# Reading a minibinder's interface with acylphosphatase

Our starting design was a helical minibinder of 64 residues, set against a bacterial acylphosphatase.

Starting design: NPNLSDTDVLDIYFGQLFGAIGAGDRARAIAVAKEEIGYIRDRADPKFREHLPELEATLAELQQ

Target: MVKKSIERLHATVFGRVQGVSFRFYTRDTASELDLTGWVANRYDGSVEVVAEGPRAALDRLLEFLHQGPPMARIDQVQHEYFPATGEFKHFTIE

Backbone model:
Amino acid sequence: MVKKSIERLHATVFGRVQGVSFRFYTRDTASELDLTGWVANRYDGSVEVVAEGPRAALDRLLEFLHQGPPMARIDQVQHEYFPATGEFKHFTIE
Amino acid sequence: NPNLSDTDVLDIYFGQLFGAIGAGDRARAIAVAKEEIGYIRDRADPKFREHLPELEATLAELQQ
Repeated sequence: MVKKSIERLHATVFGRVQGVSFRFYTRDTASELDLTGWVANRYDGSVEVVAEGPRAALDRLLEFLHQGPPMARIDQVQHEYFPATGEFKHFTIE
Repeated sequence: NPNLSDTDVLDIYFGQLFGAIGAGDRARAIAVAKEEIGYIRDRADPKFREHLPELEATLAELQQ
């Protein structure tokens, strides 16, 4: 069995993104895409996301991060891709 | 859980609000929006009052 290579997406989302269910929508979207990793609020008001999986699925998650849930205002999404480590079993809210 | 942060509580309220809206449960959506507005005004860190204009507009649309 040959899986496509998996990668790691590391993203930081800035704006009015905390207290608007951003983490719950991110987890639900990532789980639907079969991604592993986590999403967390940061003290600076941003949301940080680490996700691992096939590049195509990561790109779909990134598209969601630019949209956000209904009450979010997305000012900027910073992101980078890395080789995956395979360390995550689930996608969790941290 | 009594130790939830303000962002945890608001995440839950907004999930319940838009879940109820998506299910067509207007009465539930109104009740949740009112509870959330009260939480923001009376209990949450004042910085979260920035959510009130859009939340109050949502409530008004639900009540029309």

The binder's first helix lay along the target's Gly19–Ser21 loop and the helix carrying Arg23 and Phe24, and also reached Pro70 and Met71. Its third helix met the target around Arg16, Val20 and Met71. Every structure and binding effect here was computed from a model of that interface, and none was measured.

## His51Phe

The first candidate replaced His51, in the binder's third helix, which touched target Arg16 and Val20 and hydrogen-bonded to the Gly19 backbone. With His51Phe, predicted affinity rose sharply, making this the running best. Phenylalanine gave up the hydrogen bond but kept both other contacts, while binder Asp11 settled against target Gly19. A larger, nonpolar ring probably suited this patch better.

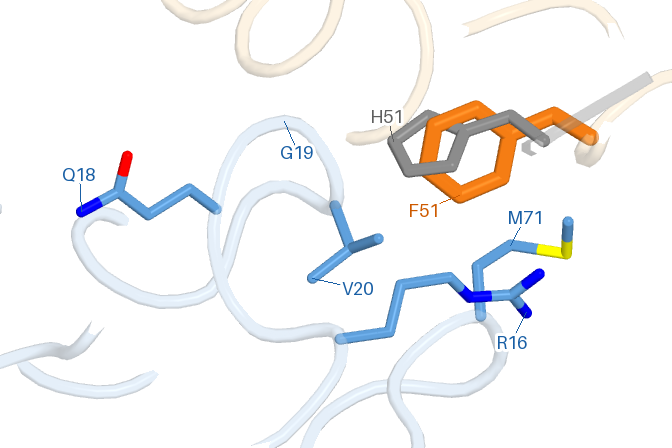
His51Phe near target Arg16, Gly19 and Val20, with the old side chain gray, the new one orange and target residues blue. Here and below, any dashes link polar atoms that lie close in one sampled model; the discussion ignores those that don't recur across predictions.

## Ile12His/Phe14Ile

In the first helix, binder Ile12 rested on target Phe24, and binder Phe14 on Val20 and Met71. Judged against the running best, the modelled hold of Ile12His/Phe14Ile was about as firm, and the pair was set aside. His12 found no steady partner, whereas Ile14 kept the old contacts and added target Ser21. A loss and a gain may have cancelled, or neither mattered much.

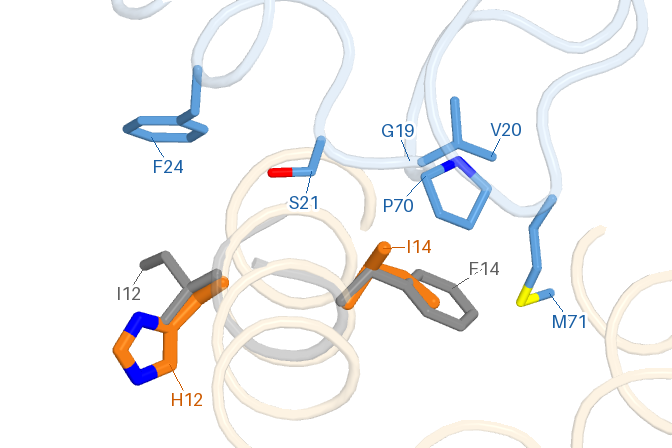
Ile12His/Phe14Ile beside target Val20, Ser21, Phe24 and Met71.

## Phe18Ala

Binder Phe18, further along that helix, lay against target Pro70 and Met71. Following Phe18Ala, computed affinity fell far below the running best. Alanine only grazed target Tyr25, suggesting that the ring had supplied valuable nonpolar packing.

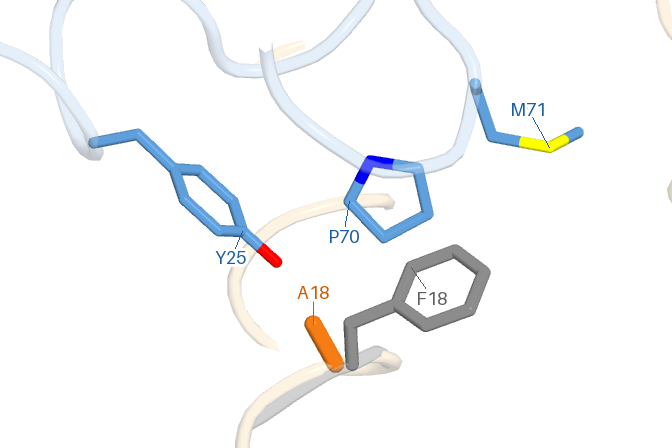
Phe18Ala with target Tyr25, Pro70 and Met71.

## Phe51Glu

Next, glutamate replaced the binder ring that touched target Arg16 and Val20. In the model, Phe51Glu left the design much worse at binding. No reliable pose emerged, so contacts could not explain it, though burying a charge beside valine would plausibly be costly.

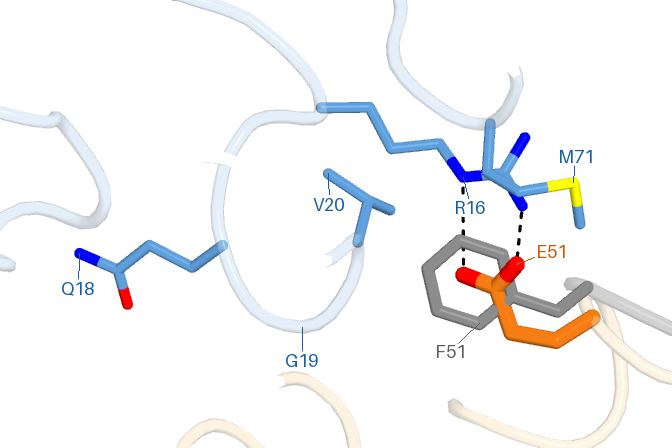
Phe51Glu near target Arg16, Val20 and Met71.

## Phe14Tyr

Phe14Tyr added a hydroxyl to the binder ring facing target Val20 and Met71. This candidate ended up with far weaker predicted binding. Tyrosine additionally reached target Ser21, Tyr25 and Pro70 and hydrogen-bonded to the Met71 backbone, but binder Ile12 lost target Phe24. Accommodating the hydroxyl may have shifted the helix, at a cost the extra contacts did not repay.

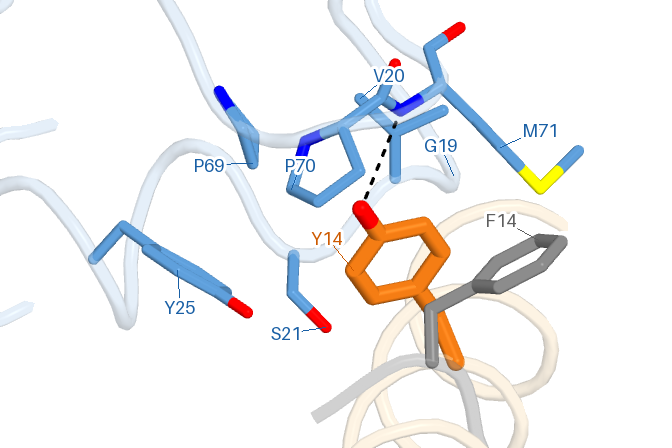
Phe14Tyr among target Val20, Ser21, Tyr25, Pro70 and Met71.

## Phe14Asn

The same ring, against target Val20 and Met71, then gave way to a small amide. Modelled in complex, Phe14Asn seemed a stronger binder, and it joined His51Phe in the running best. Asn14 still touched Val20 and hydrogen-bonded to the target's Gly19 backbone, while binder Glu50 gained a backbone hydrogen bond with target Arg16. These bonds probably outweighed the lost ring.

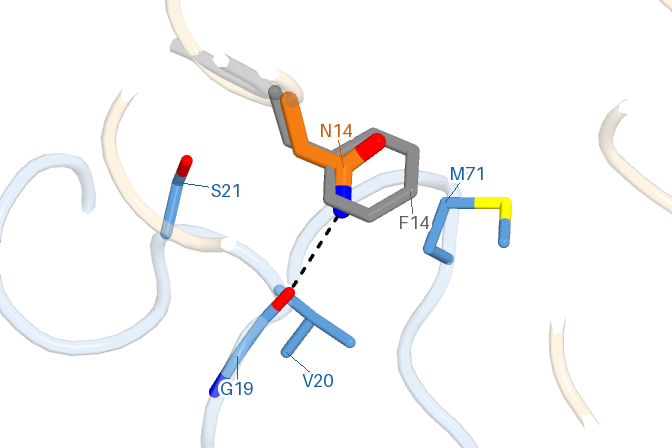
Phe14Asn beside target Gly19, Val20 and Met71.

## Asp11Tyr/Glu54Trp

Binder Asp11, in the first helix, hydrogen-bonded to the target backbone from Gly19 to Ser21 and formed a salt bridge with Arg23. Binder Glu54, in the third, paired with target Arg16 and Arg73 and touched Met71. With Asp11Tyr/Glu54Trp, expected affinity dropped steeply. The binder could not be placed with confidence. Exchanging acids for bulky rings presumably disrupted those polar contacts, though neither replacement was tested alone.

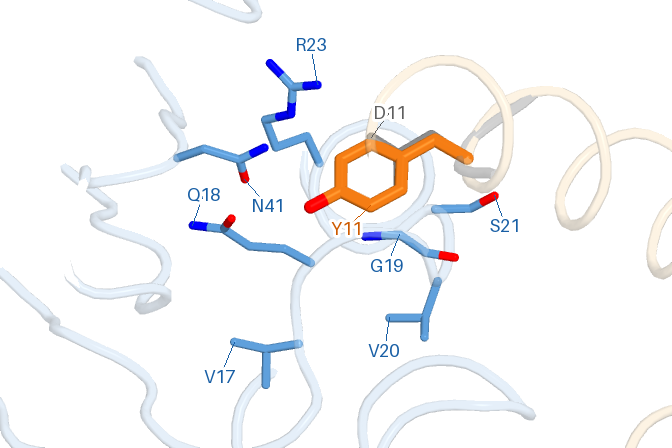
Asp11Tyr, laid onto the earlier design's pose, near target Gly19, Ser21 and Arg23.

## Phe51Leu

By now, binder Phe51 touched target Arg16, Gly19, Val20 and Met71. Compared with the running best, Phe51Leu had a looser predicted hold. Leucine retained only Arg16 and Met71, so nonpolar character without the ring's breadth was apparently insufficient.

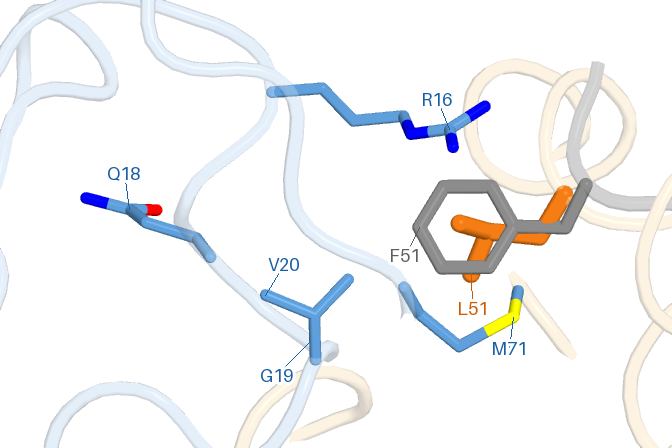
Phe51Leu with target Arg16, Gly19, Val20 and Met71.

## Asp11Glu

Asp11Glu lengthened the binder acid that engaged the target's Gly19–Ser21 backbone and Arg23. Computed affinity decreased greatly relative to the running best, and no dependable pose was found. Since the charge was unchanged, the loop probably required aspartate's exact reach.

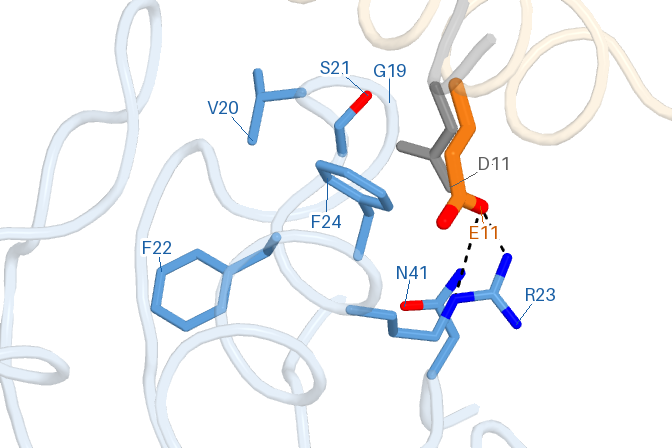
Asp11Glu beside target Gly19, Val20, Ser21 and Arg23.

## Phe51Ser

Here serine replaced the binder ring spanning target Arg16, Gly19, Val20 and Met71. In the model, Phe51Ser made a much poorer binder. Serine merely brushed Arg16 and Met71, and binder Leu55 lost Met71 too. So small a side chain likely left the patch uncovered.

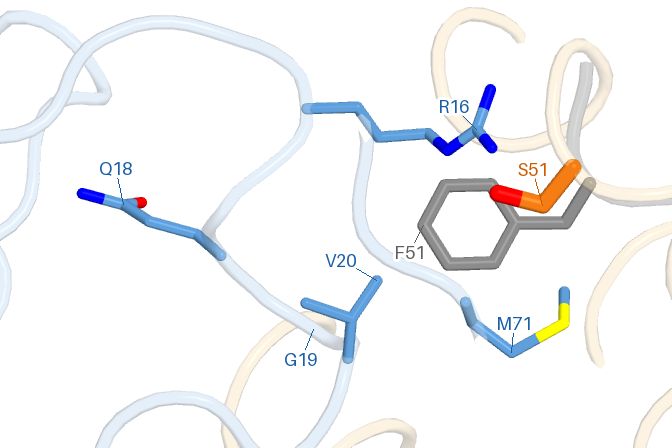
Phe51Ser near target Arg16, Val20 and Met71.

## Leu10Gln

Binder Leu10, in the first helix, leaned on target Gly19. As for Leu10Gln, predicted binding ended up far worse. Glutamine still touched Gly19, although binder Glu50 lost its backbone hydrogen bond with target Arg16. These modest changes did not readily explain so large a drop.

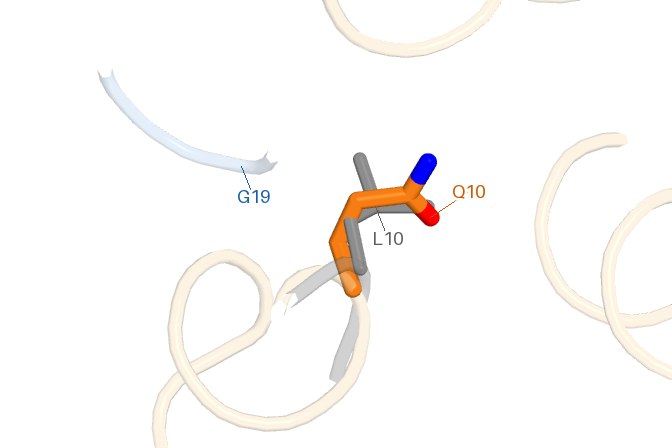
Leu10Gln next to target Gly19.

## Asp8Asn

Binder Asp8, also in the first helix, formed a salt bridge with target Arg23. Modelled with the target, Asp8Asn seemed about equal as a binder, so the running best stood. Asparagine hydrogen-bonded to the same arginine, suggesting that a neutral partner sufficed.

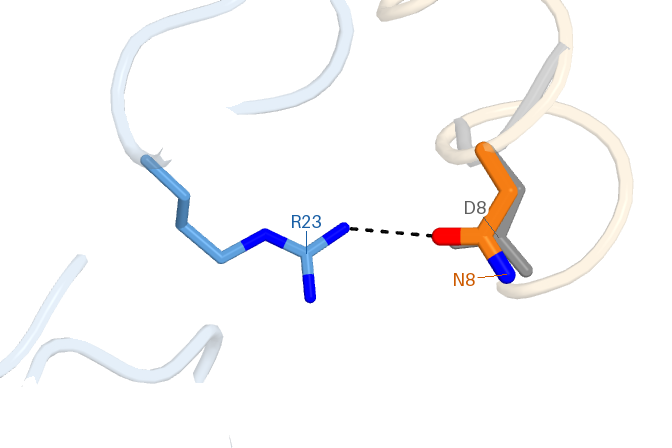
Asp8Asn next to target Arg23.

## Gly15Tyr/Glu54Gln

Binder Gly15, in the first helix, made only a backbone hydrogen bond with target Ser21, while binder Glu54 engaged Arg16, Arg73 and Met71. With Gly15Tyr/Glu54Gln, predicted affinity increased, and both replacements entered the running best.

Tyr15 kept the backbone bond, lay against target Ser21, Phe24 and Tyr25, and hydrogen-bonded to Asp28. Gln54 stayed on Met71 and traded its salt bridges for hydrogen bonds to target Arg16 and the Pro70 backbone. Binder Asn14, meanwhile, lost target Val20. The added aromatic surface may have helped, but neither replacement could be credited separately.

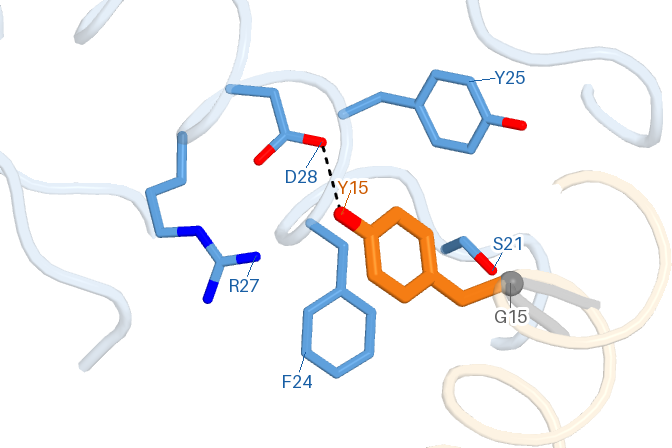
Gly15Tyr among target Ser21, Phe24, Tyr25 and Asp28.

## Thr7Pro/Asn14Ser

Binder Thr7, early in the first helix, skimmed target Gln18, Gly19 and Asn41, and binder Asn14 bonded to the Gly19 backbone. Against the running best, the computed hold of Thr7Pro/Asn14Ser was looser. Proline made the same faint contacts, while serine touched target Val20 without the hydrogen bond. That missing bond was a plausible cause, though proline may have contributed.

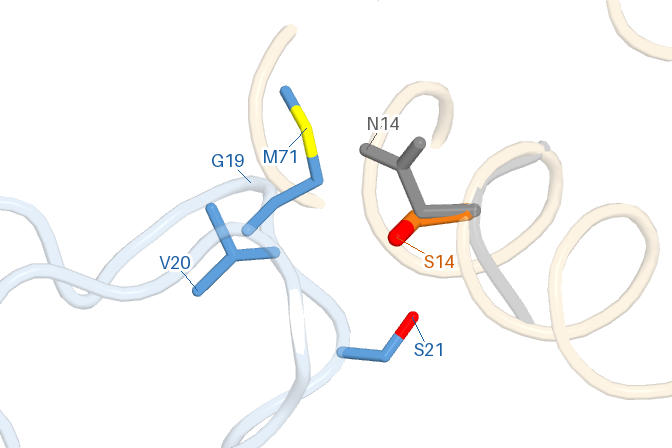
Asn14Ser beside target Gly19 and Val20.

## Asp11Arg

Asp11Arg reversed the charge of the binder residue engaging the target's Gly19–Ser21 loop and Arg23. Predicted affinity fell far below the running best, and the pose was uncertain. A long, positive side chain would likely fit the loop poorly and repel Arg23.

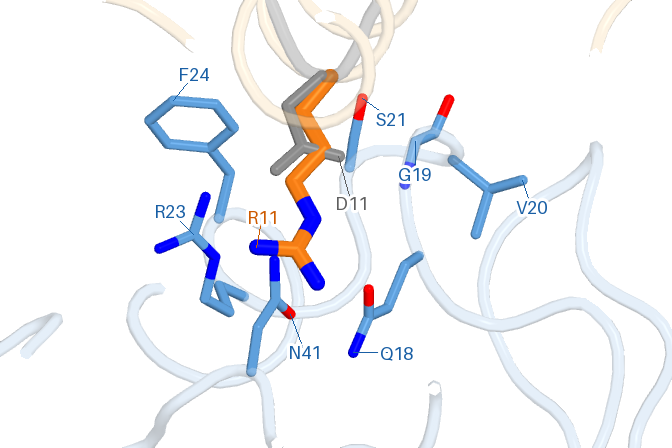
Asp11Arg, laid onto the earlier design's pose, near target Gly19, Ser21 and Arg23.

## Asn14Leu/Glu50Arg

Binder Asn14 bonded to target Gly19, while Glu50, in the binder's third helix, touched target Arg16 and shared a backbone hydrogen bond with it. In the model, Asn14Leu/Glu50Arg left binding much weaker. Leu14 rested on target Val20 and Met71, and Arg50 scarcely reached Arg16. Both hydrogen bonds were gone and the arginines may have repelled each other, but the effects could not be separated.

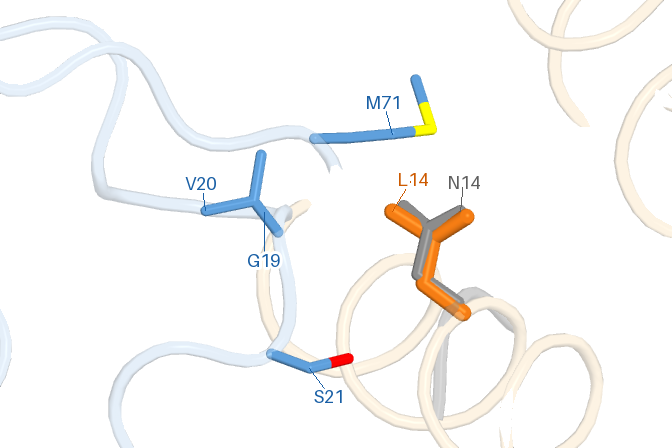
Asn14Leu with target Gly19, Val20 and Met71.

## Phe14Asn/Gly15Tyr/His51Phe/Glu54Gln

The best design overall carried these four replacements and was predicted to bind far better than the start, in a confidently modelled pose.

Its sequence: NPNLSDTDVLDIYNYQLFGAIGAGDRARAIAVAKEEIGYIRDRADPKFREFLPQLEATLAELQQ

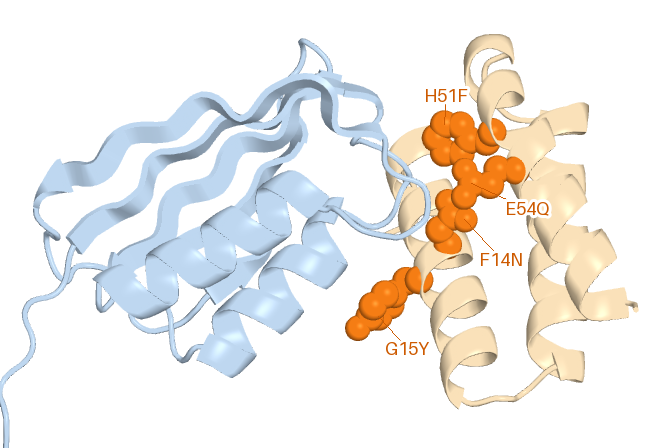
The whole final complex, with the target pale blue, the binder pale orange and side chains differing from the start as orange spheres.

So what did this target want from a binder? At its Gly19–Ser21 loop, the predictions favored short side chains that bond to backbone, namely binder Asp11 and Asn14, with nonpolar Leu10 alongside. They favored phenylalanine at binder position 18, over target Pro70 and Met71, and at 51, across Arg16 to Met71's neighbouring Gly19 and Val20. Binder Tyr15 and Gln54 were favored as a pair, while position 8 accepted either aspartate or asparagine.

The predictions argued against lengthening Asp11 or reversing its charge, giving up either phenylalanine for something smaller or polar, and placing glutamine at 10 or tyrosine at 14. They appeared to reward the fit of each side chain more than the sheer extent of its contacts.